# Antibody Fv variants against a rubrerythrin diiron-binding domain

The starting design is an antibody Fv that lies against a helical surface of a rubrerythrin diiron-binding domain-containing protein from Candidatus Thermoplasmatota. None of these binders has been made or tested, so all structures and binding effects are predictions.

Target: MCSVKRKTEGFYTANEITPSMNNTDLKITTQEEFLSLFGKAYWLETQFENIMQWQAYMTIKNENYRNALFQISHDSEKHKIILTQLITHLKEVTVKNLEDYAGLKEKEIDFKGKWDEEIITELLKNEHLALDLYTKLHTFTDKEFLKKIWTGSNSDQFFKHLEFLIKEEKKHITLLTPLAGKLERIL

Starting design: VH: EVQLVESGGGLVKPGGSLRLSCAASGFTNDYYTDHWVRQAPGKGLEWVSSIDNDGGVSYYADSVKGRFTISRDNSGNSLFLQMNSLRVEDTAVYYCARLVDYSFDIDDDPDEFNWGQGTLVTVSS VL: QSVLTQTPSASGTPGQRVTISCSGSRSNIGSFSVYWFQQFPGAAPQLLIYRDDNRASGVPARFSGSKSDTSASLAISGLRSEDEAHYYCAAEDLVSDVLVFGGGTKVTVL

Modelled complex:
């Protein structure tokens, strides 16, 4: 029986988060597709929230990089609170079954051997993936479908919170973009 | 009774500089975005610049990028727009505006989008 | 010129219904809430509608907003002389600007 768990070489990949089939402009009208995207967003925010627990974070000396990573980790704690509140409005959805719908495997984030700028670049890629997820959920979730799975009186709250989360991802991308640049090796 | 009050407008020659101020009072919320929006005489509203809720990220319209700098003091009670290398086409009434976003709160509070009275900037020879 | 396209003018007699259109794209109206502002001559804009169809505090019920895909509408039912003003739509944008405006609609009461 093979029990060896494979380490990641970074965050989640684009194929894991936004497969090419899921990049269509079609309305989201099924629970499976909705919870898959929503669950992926929840798990991605969980990884961002945990940045300060990474070994790589502990060793970064550049204060601008550390401050950016801290800001993202702190913001992602708030984003996860928002997502958890939204889960309470979804009929028969728990954090556990949301994980099943997301279809993402647990990963050990390990940036061993990477430069600080490479870590920033990987994080920037994942912020773009988060932006794409929230934008798809906001733009393409069918309102009548959402009302069917919503237990509260005001399903518009879902779109309001997603608009905020989209703005937050744009903020993070703007924060990280000038820090990401050409990789320079010391030889 | 929230209030935004602009100041610092005036007449300036092309290539000159001005610093606009916006005093904010009566706001109790932690999550807002501040904007500068301008309106040339007889024209519509044009977004100029924004600064996020913690002051860490600033945004600029292409027409002003590199020439204008938005800033806010730590209390969020004063918003500024430093305008350098002014051009005739920058002539406008400049408004500060604050969008208070309640998305973090679980309450269904209405969004607030407050405007100041505006300050006139005239760029002319 | 303006990123969002509004009808430039609209008119009606007292008691009529006037509708103002605002056309955008997937990157703005299709992705974000629409705001409507009322501006009287010589005055600052004031929030009229937020999040597509919610009236701001103190706004009469005769004002209503709606959104479909990448277009938004403001309707004024029971038009009154005090409704004569400029009306602007606005939204955030994913791609270029934080906030984009329509060109404005002058509403005239005949």
């Amino acid at each position: 029986m093979c029990s060896v768990k494979r380490k990641t070489e970074g965050f989640y990949t684009a194929n894991e988060i936004t497969p090419s089939m899921n990049n269509t402009d079609l309305k989201i009208t099924t629970q499976e597709e909705f919870l898959s995207l929503f669950g992926k967003a929840y798990w991605l925010e969980t990884q961002f929230e945990n940045i300060m627990q990474w070994q790589a974070y502990m060793t970064i000396k550049n204060e601008n990089y550390r401050n950016a990573l801290f800001q993202i980790s702190h913001d992602s704690e708030k984003h996860k609170i928002i997502l958890t509140q939204l889960i309470t409005h979804l009929k028969e959805v728990t954090v556990k079954n949301l994980e099943d719908y997301a279809g993402l495997k647990e990963k050990e984030i390990d940036f061993k051997g990477k430069w600080d700028e490479e870590i920033i670049t990987e994080l920037l890629k994942n912020e773009h993936l988060a932006l794409d997820l929230y934008t798809k959920l906001h733009t393409f979730t069918d309102k009548e479908f959402l009302k069917k799975i919503w237990t509260g009186s005001n399903s518009d709250q879902f779109f309001k919170h997603l608009e905020f989360l989209i703005k937050e991802e744009k903020k993070h991308i703007t924060l990280l973009t000038p820090l990401a640049g050409k990789l320079e090796r010391i030889l | 009774e929230v209030q935004l009050v602009e100041s610092g407008g005036g007449l300036v020659k092309p290539g000159g500089s001005l610093r606009l101020s916006c005093a904010a009072s009566g706001f109790t919320n932690d999550y807002y975005t501040d904007h500068w929006v301008r309106q040339a005489p007889g024209k519509g509203l044009e977004w100029v610049s924004s600064i996020d809720n913690d002051g860490g990220v600033s945004y600029y319209a292409d027409s002003v990028k590199g020439r204008f700098t938005i800033s806010r003091d730590n209390s969020g009670n004063s918003l500024f727009l430093q305008m350098n290398s002014l051009r005739v086409e920058d002539t406008a009434v400049y408004y500060c505006a604050r969008l208070v976003d309640y998305s973090f709160d679980i309450d269904d509070d209405p969004d607030e989008f407050n405007w100041g009275q505006g300050t006139l900037v005239t760029v002319s020879s | 010129q303006s990123v969002l396209t509004q009808t430039p003018s609209a008119s009606g007699t007292p008691g009529q219904r006037v509708t103002i259109s605002c056309s955008g794209s997937r990157s703005n109206i299709g992705s974000f809430s629409v705001y409507w502002f009322q501006q009287f001559p010589g005055a600052a804009p004031q929030l009229l509608i937020y999040r597509d169809d919610n009236r701001a505090s103190g706004v009469p019920a005769r004002f209503s907003g709606s959104k479909s895909d990448t277009s938004a509408s403001l309707a004024i039912s029971g038009l009154r002389s005090e409704d004569e003003a400029h009306y602007y739509c606005a939204a955030e944008d994913l791609v270029s600007d934080v906030l984009v405006f329509g060109g404005g609609t002058k509403v005239t009461v005949l």

H: and L: mark the binder's heavy and light chains, each numbered sequentially, and residues without a prefix belong to the target.

The site is rich in lysine. CDR-H2 sits by Q71, K171, T174 and L175, while CDR-H3 runs past I82, Q85, K160 and H161. H:D101 and L:E92 form salt bridges with K167, and L:F32 rests against E163, I166 and K167.

## 1. L:S31->L

In CDR-L1, L:S31 makes a backbone hydrogen bond to H138. The leucine variant is predicted to be better able to bind the target, and it becomes the running best.

Leucine lies against H138, and L:L94 gains contact with L131 and K170. The larger nonpolar side chain probably covers surface that serine leaves open.

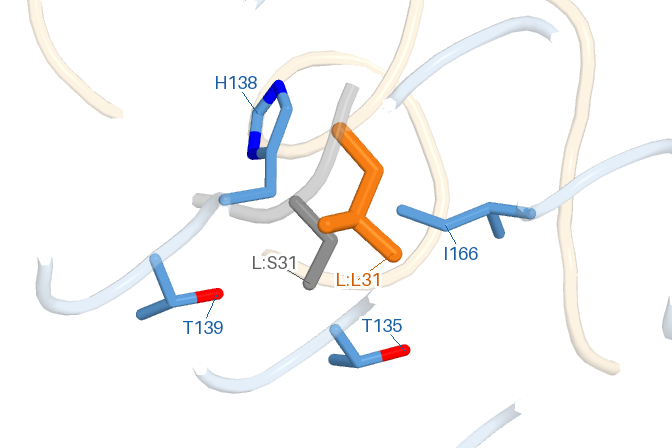
L:S31->L beside T135, H138, T139 and I166, with the old side chain gray, the new one orange and target residues blue. Throughout, dashed lines are the polar contacts of just the one model drawn; a bond that most other predictions lack is treated as absent in the text.

## 2. H:V57->N

H:V57, in CDR-H2, nestles against K171, T174 and L175. Asparagine greatly loosens the modelled grip and is not kept.

The variant cannot be placed reliably on the target, so its contacts are unknown. A polar amide is plausibly a poor partner for leucine and the carbon-rich parts of lysine and threonine.

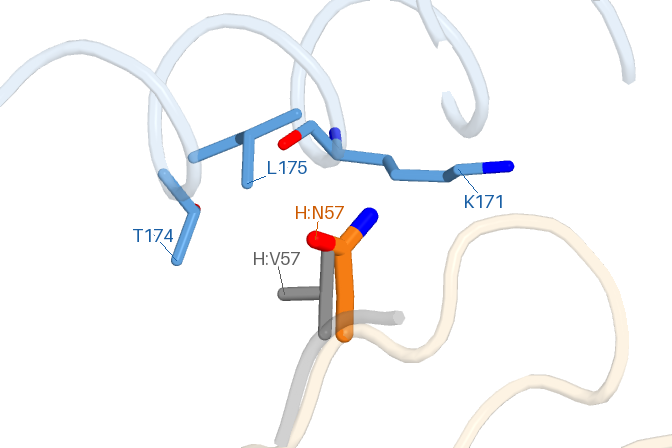
H:V57->N laid onto the earlier design's pose, with K171, T174 and L175.

## 3. H:V57->I, H:S103->K and L:L94->D

H:V57 meets K171, T174 and L175. H:S103, in CDR-H3, grazes K160, H161, F164 and K167, and L:L94, in CDR-L3, leans on L131 and K170. Introduced together, the mutations severely compromise predicted affinity and are dropped.

Again no trustworthy binding arrangement emerges. An added lysine might be repelled by K160 and K167, but this variant cannot separate the mutations' effects.

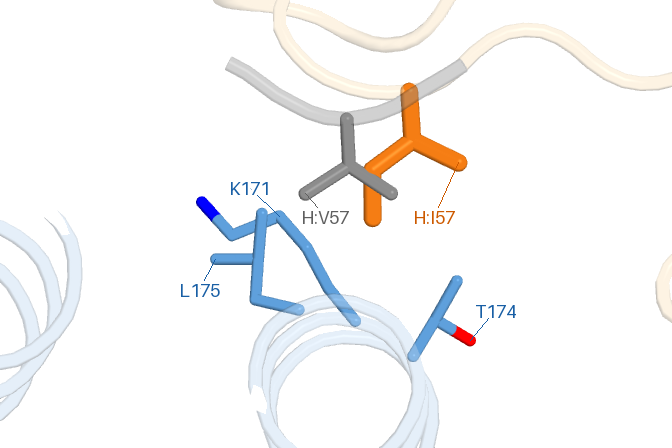
H:V57->I with K171, T174 and L175.

## 4. H:D54->Q

In CDR-H2, H:D54 hydrogen-bonds to Q71 and forms a salt bridge with K171. Benchmarked against the running best, the glutamine variant ranks about equally for predicted binding and is not adopted.

Glutamine only brushes those residues. Elsewhere, L:D97 gains a backbone hydrogen bond to K170 while H:F104 loses one to H161. The aspartate's salt bridge appears dispensable.

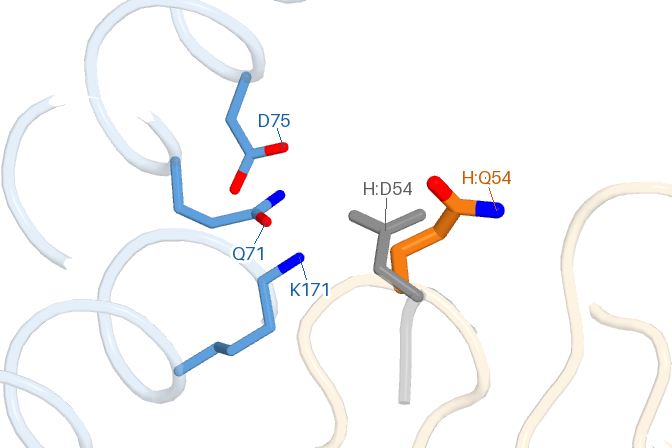
H:D54->Q with Q71, D75 and K171.

## 5. L:L94->D

L:L94 lies against L131 and K170. With aspartate here as the only mutation, the binder is expected to be far less able to bind, so leucine stays.

Aspartate still touches K170 but not L131, and H:D105 loses its backbone hydrogen bond to K160. A short, charged side chain probably cannot replace leucine's nonpolar cover. This mutation could be enough to account for variant 3.

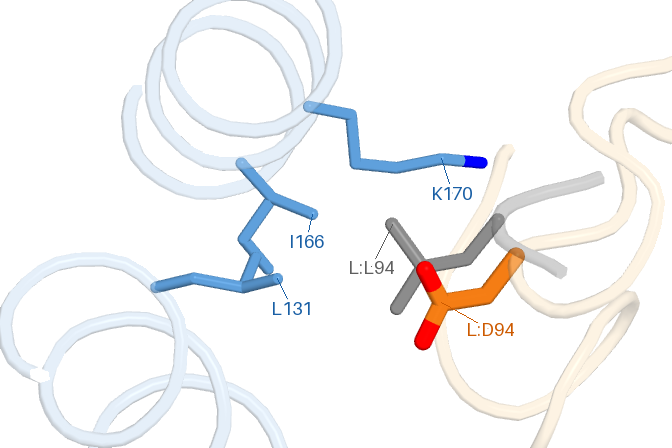
L:L94->D with L131, I166 and K170.

## 6. H:D105->E

H:D105, in CDR-H3, makes a backbone hydrogen bond to K160. Lengthening it to glutamate leaves the computed grip much as it was, and the mutation is not kept.

Glutamate only skims Q157 and H161. It retains the negative charge, which may be why the exchange matters little.

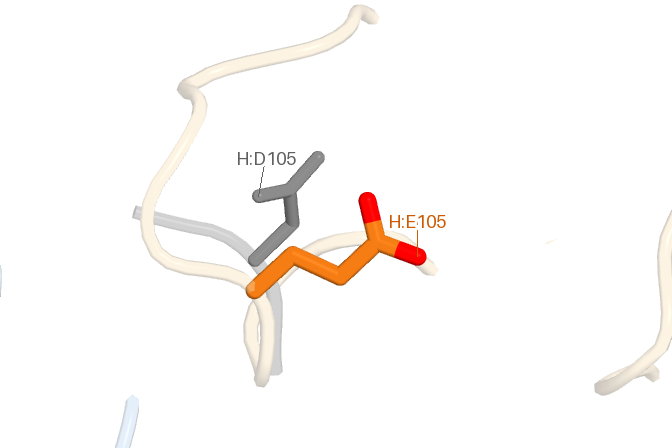
H:D105->E, with no target residue near enough to draw.

## 7. H:Y31->D

In CDR-H1, H:Y31 rests against K78 and hydrogen-bonds to it. Introducing aspartate roughly conserves predicted affinity, and the running best stands.

Aspartate finds no lasting partner, despite its charge being opposite to that of K78. The tyrosine's contact therefore seems to contribute little.

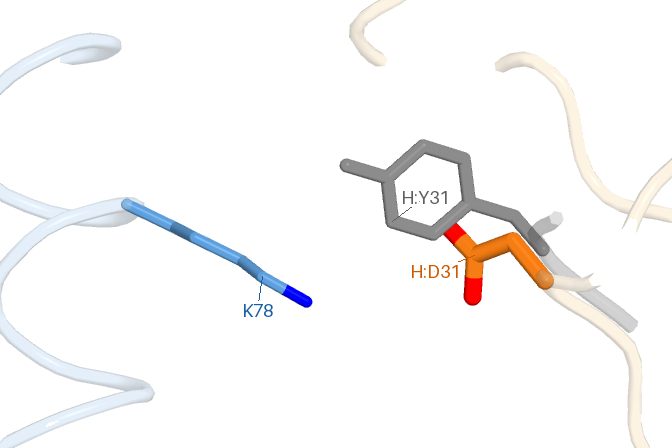
H:Y31->D with K78.

## 8. H:G55->Y

H:G55, in CDR-H2, has no persistent contact with the target. The tyrosine variant ranks above the running best for predicted binding and replaces it.

Tyrosine fits against Q71, D75 and H172, hydrogen-bonding to D75 and H172. Its ring probably fills empty space while its hydroxyl satisfies polar neighbours. That apparently outweighs H:D54 coming near the like-charged E168 and H:F104 losing its backbone hydrogen bond to H161.

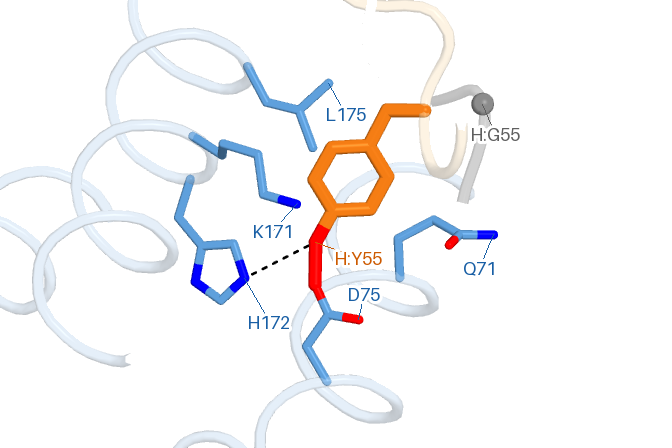
H:G55->Y with Q71, D75, K171, H172 and L175.

## 9. L:L94->D with H:Y55 in place

L:L94 still touches L131 and K170 in the running best. The aspartate variant is predicted to be much less able to bind and is discarded.

This time aspartate forms a salt bridge and a backbone hydrogen bond with K170. However, H:D54 loses its bridge to K171, H:S103 leaves F164, and L:L31 leaves T135. Even a matched charge seems a poor substitute for nonpolar bulk here.

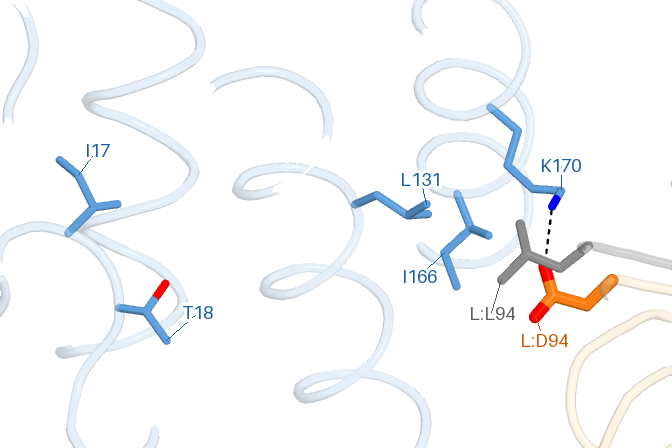
L:L94->D with neighbours including L131, I166 and K170.

## 10. H:D54->R, H:V57->I and H:F104->Y

H:D54 pairs with K171 but lies near the acidic E168. H:V57 touches T174, and H:F104, in CDR-H3, touches F164. Together the mutations tighten the modelled grip, and all three enter the running best.

Arginine forms salt bridges with D75 and E168, though it approaches the like-charged K78. Isoleucine covers K171 and T174, and tyrosine stays against F164. L:D97 gains a salt bridge with K170. Meanwhile H:Y59 leaves T174, L:L94 leaves L131, and L:D93 loses its backbone hydrogen bond to K170.

Better charge matching and fuller nonpolar contact are both plausible causes, but no mutation can be credited individually.

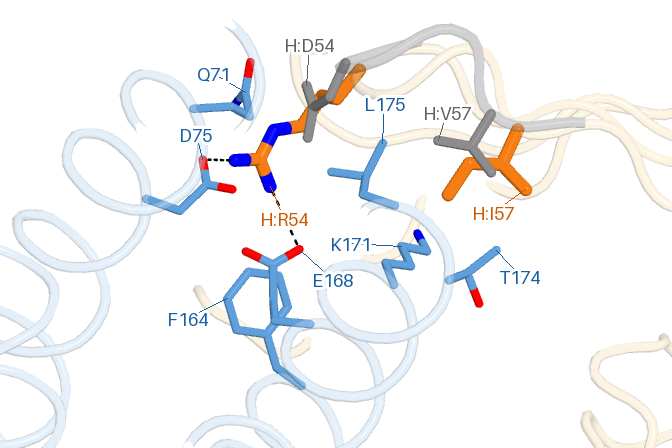
H:D54->R and H:V57->I with neighbours including D75, E168, K171 and T174.

## 11. L:S96->T

L:S96, in CDR-L3, has no regular partner on the target. Threonine gives about the same predicted affinity and is not carried forward.

It makes no lasting contact either, so the added methyl group probably has nothing to act on.

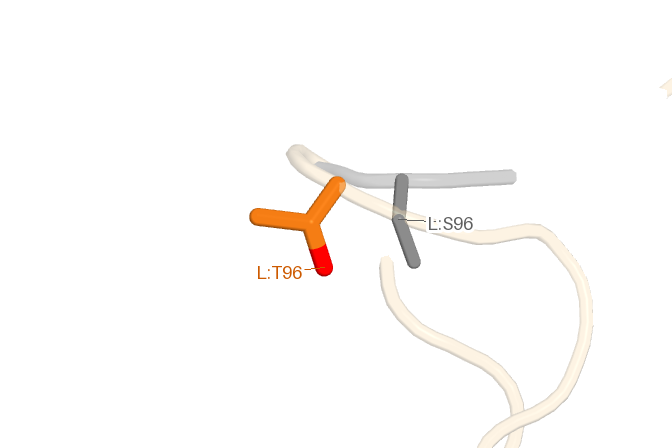
L:S96->T, with no target residue within drawing range.

## 12. H:D30->S

H:D30, in CDR-H1, does not consistently touch the target. The serine variant ranks about level with the running best for computed binding, and aspartate is retained.

Serine also stays clear, suggesting that this charge is too remote to matter.

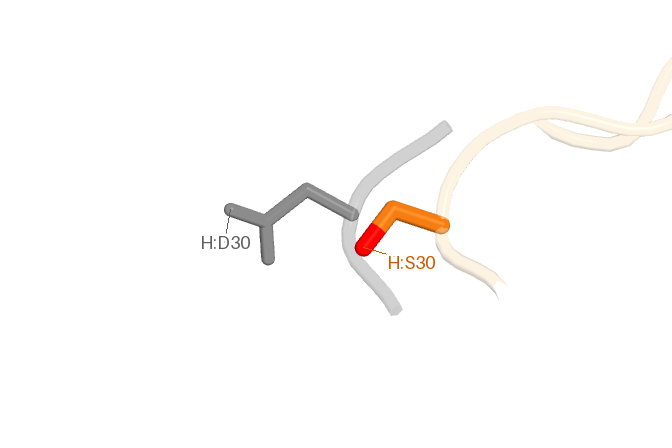
H:D30->S, with no target residue close enough to show.

## 13. H:D105->T, H:D108->W and L:F32->H

In CDR-H3, H:D105 makes a backbone hydrogen bond to K160 and H:D108 forms a salt bridge with it. L:F32, in CDR-L1, lies across E163, I166 and K167. The combined variant is expected to be far less able to bind and is set aside.

Threonine grazes Q85 and H161, while tryptophan lies against Q157, K160 and H161. Histidine keeps E163 and K167 and hydrogen-bonds to E163, but loses I166. K160 pairs with L:D52 instead, parts from H:S103 and L:R51, and nears the like-charged L:K67.

Removing acids near K160 and losing nonpolar contact with I166 could each be responsible.

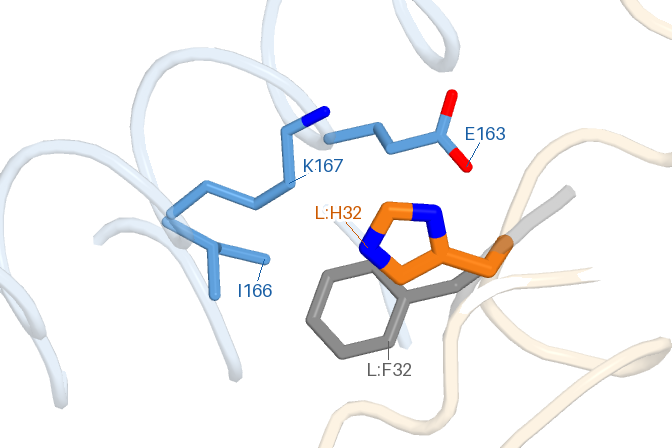
L:F32->H with E163, I166 and K167.

## 14. H:S103->W

H:S103 sits against K160 and makes a backbone hydrogen bond to H161. Tryptophan loosens the predicted grip and is not kept.

The ring contacts K160 and F164, but the bond to H161 disappears. H:D105 and H:D108 lose their bonds to K160, which pairs with L:D52. The bulky side chain probably disturbs the loop's fit around this lysine.

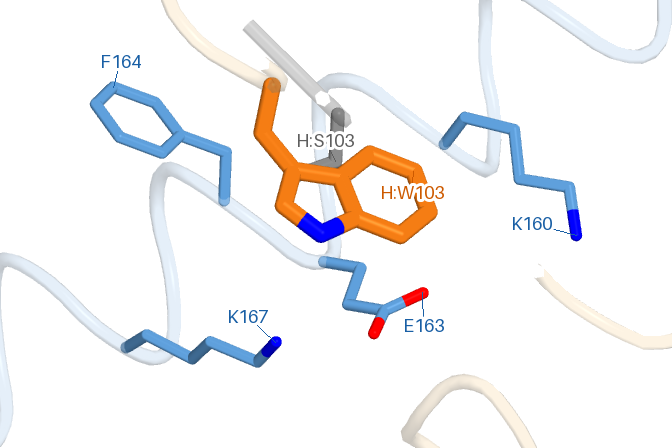
H:S103->W with K160, E163, F164 and K167.

## 15. H:T33->D

H:T33, in CDR-H1, has no stable target contact. Introducing aspartate leaves computed affinity essentially unchanged, so the running best stands.

Aspartate forms a salt bridge with K171, and H:R54 is no longer near K78. Both look favorable, so the contacts do not explain the lack of gain.

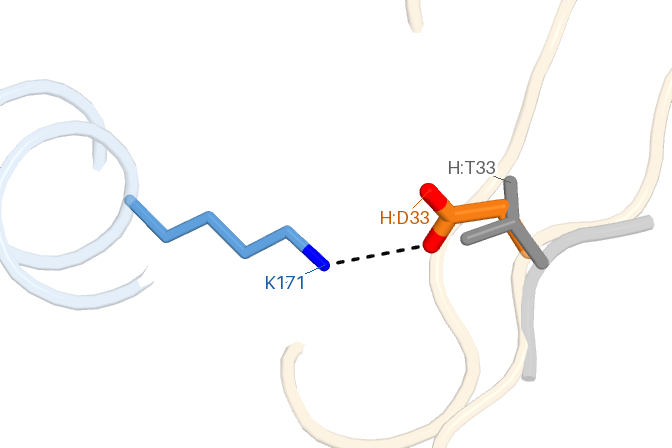
H:T33->D with K171.

## The final design

The overall best is variant 10, carrying L:S31->L, H:D54->R, H:G55->Y, H:V57->I and H:F104->Y. Its predicted binding is far better than that of the starting design, and its interface is modelled with confidence.

Final design: VH: EVQLVESGGGLVKPGGSLRLSCAASGFTNDYYTDHWVRQAPGKGLEWVSSIDNRYGISYYADSVKGRFTISRDNSGNSLFLQMNSLRVEDTAVYYCARLVDYSYDIDDDPDEFNWGQGTLVTVSS VL: QSVLTQTPSASGTPGQRVTISCSGSRSNIGLFSVYWFQQFPGAAPQLLIYRDDNRASGVPARFSGSKSDTSASLAISGLRSEDEAHYYCAAEDLVSDVLVFGGGTKVTVL

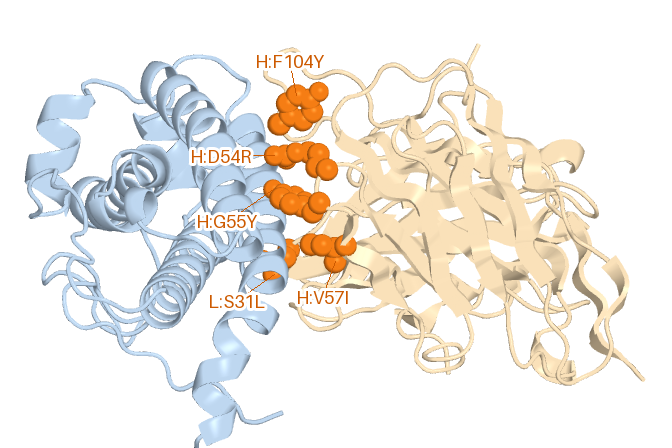
The final complex, with the target pale blue, the binder pale orange and side chains that differ from the start as orange spheres.

## What this target wants

The predictions favor added side-chain contact at both ends of the site: leucine at L:31 against H138, and tyrosine at H:55 between Q71, D75 and H172. They also favor nonpolar residues at H:57, over K171 and T174, and at L:94, against I166 and K170. Arginine at H:54, facing D75 and E168, and tyrosine at H:104, against F164, are supported only as a set with H:I57.

In the middle, the modelled interface uses a small residue at H:103, the ring of L:F32 over I166, and acids facing lysines: H:D108 with K160, H:D101 and L:E92 with K167, and L:D97 with K170.

The predictions argue against asparagine at H:57, aspartate at L:94, bulk at H:103, and replacing H:D105, H:D108 and L:F32 together as in variant 13. An extra salt bridge to a lysine does not by itself improve predicted binding, and small changes at H:30 and L:96, away from the target, make little difference.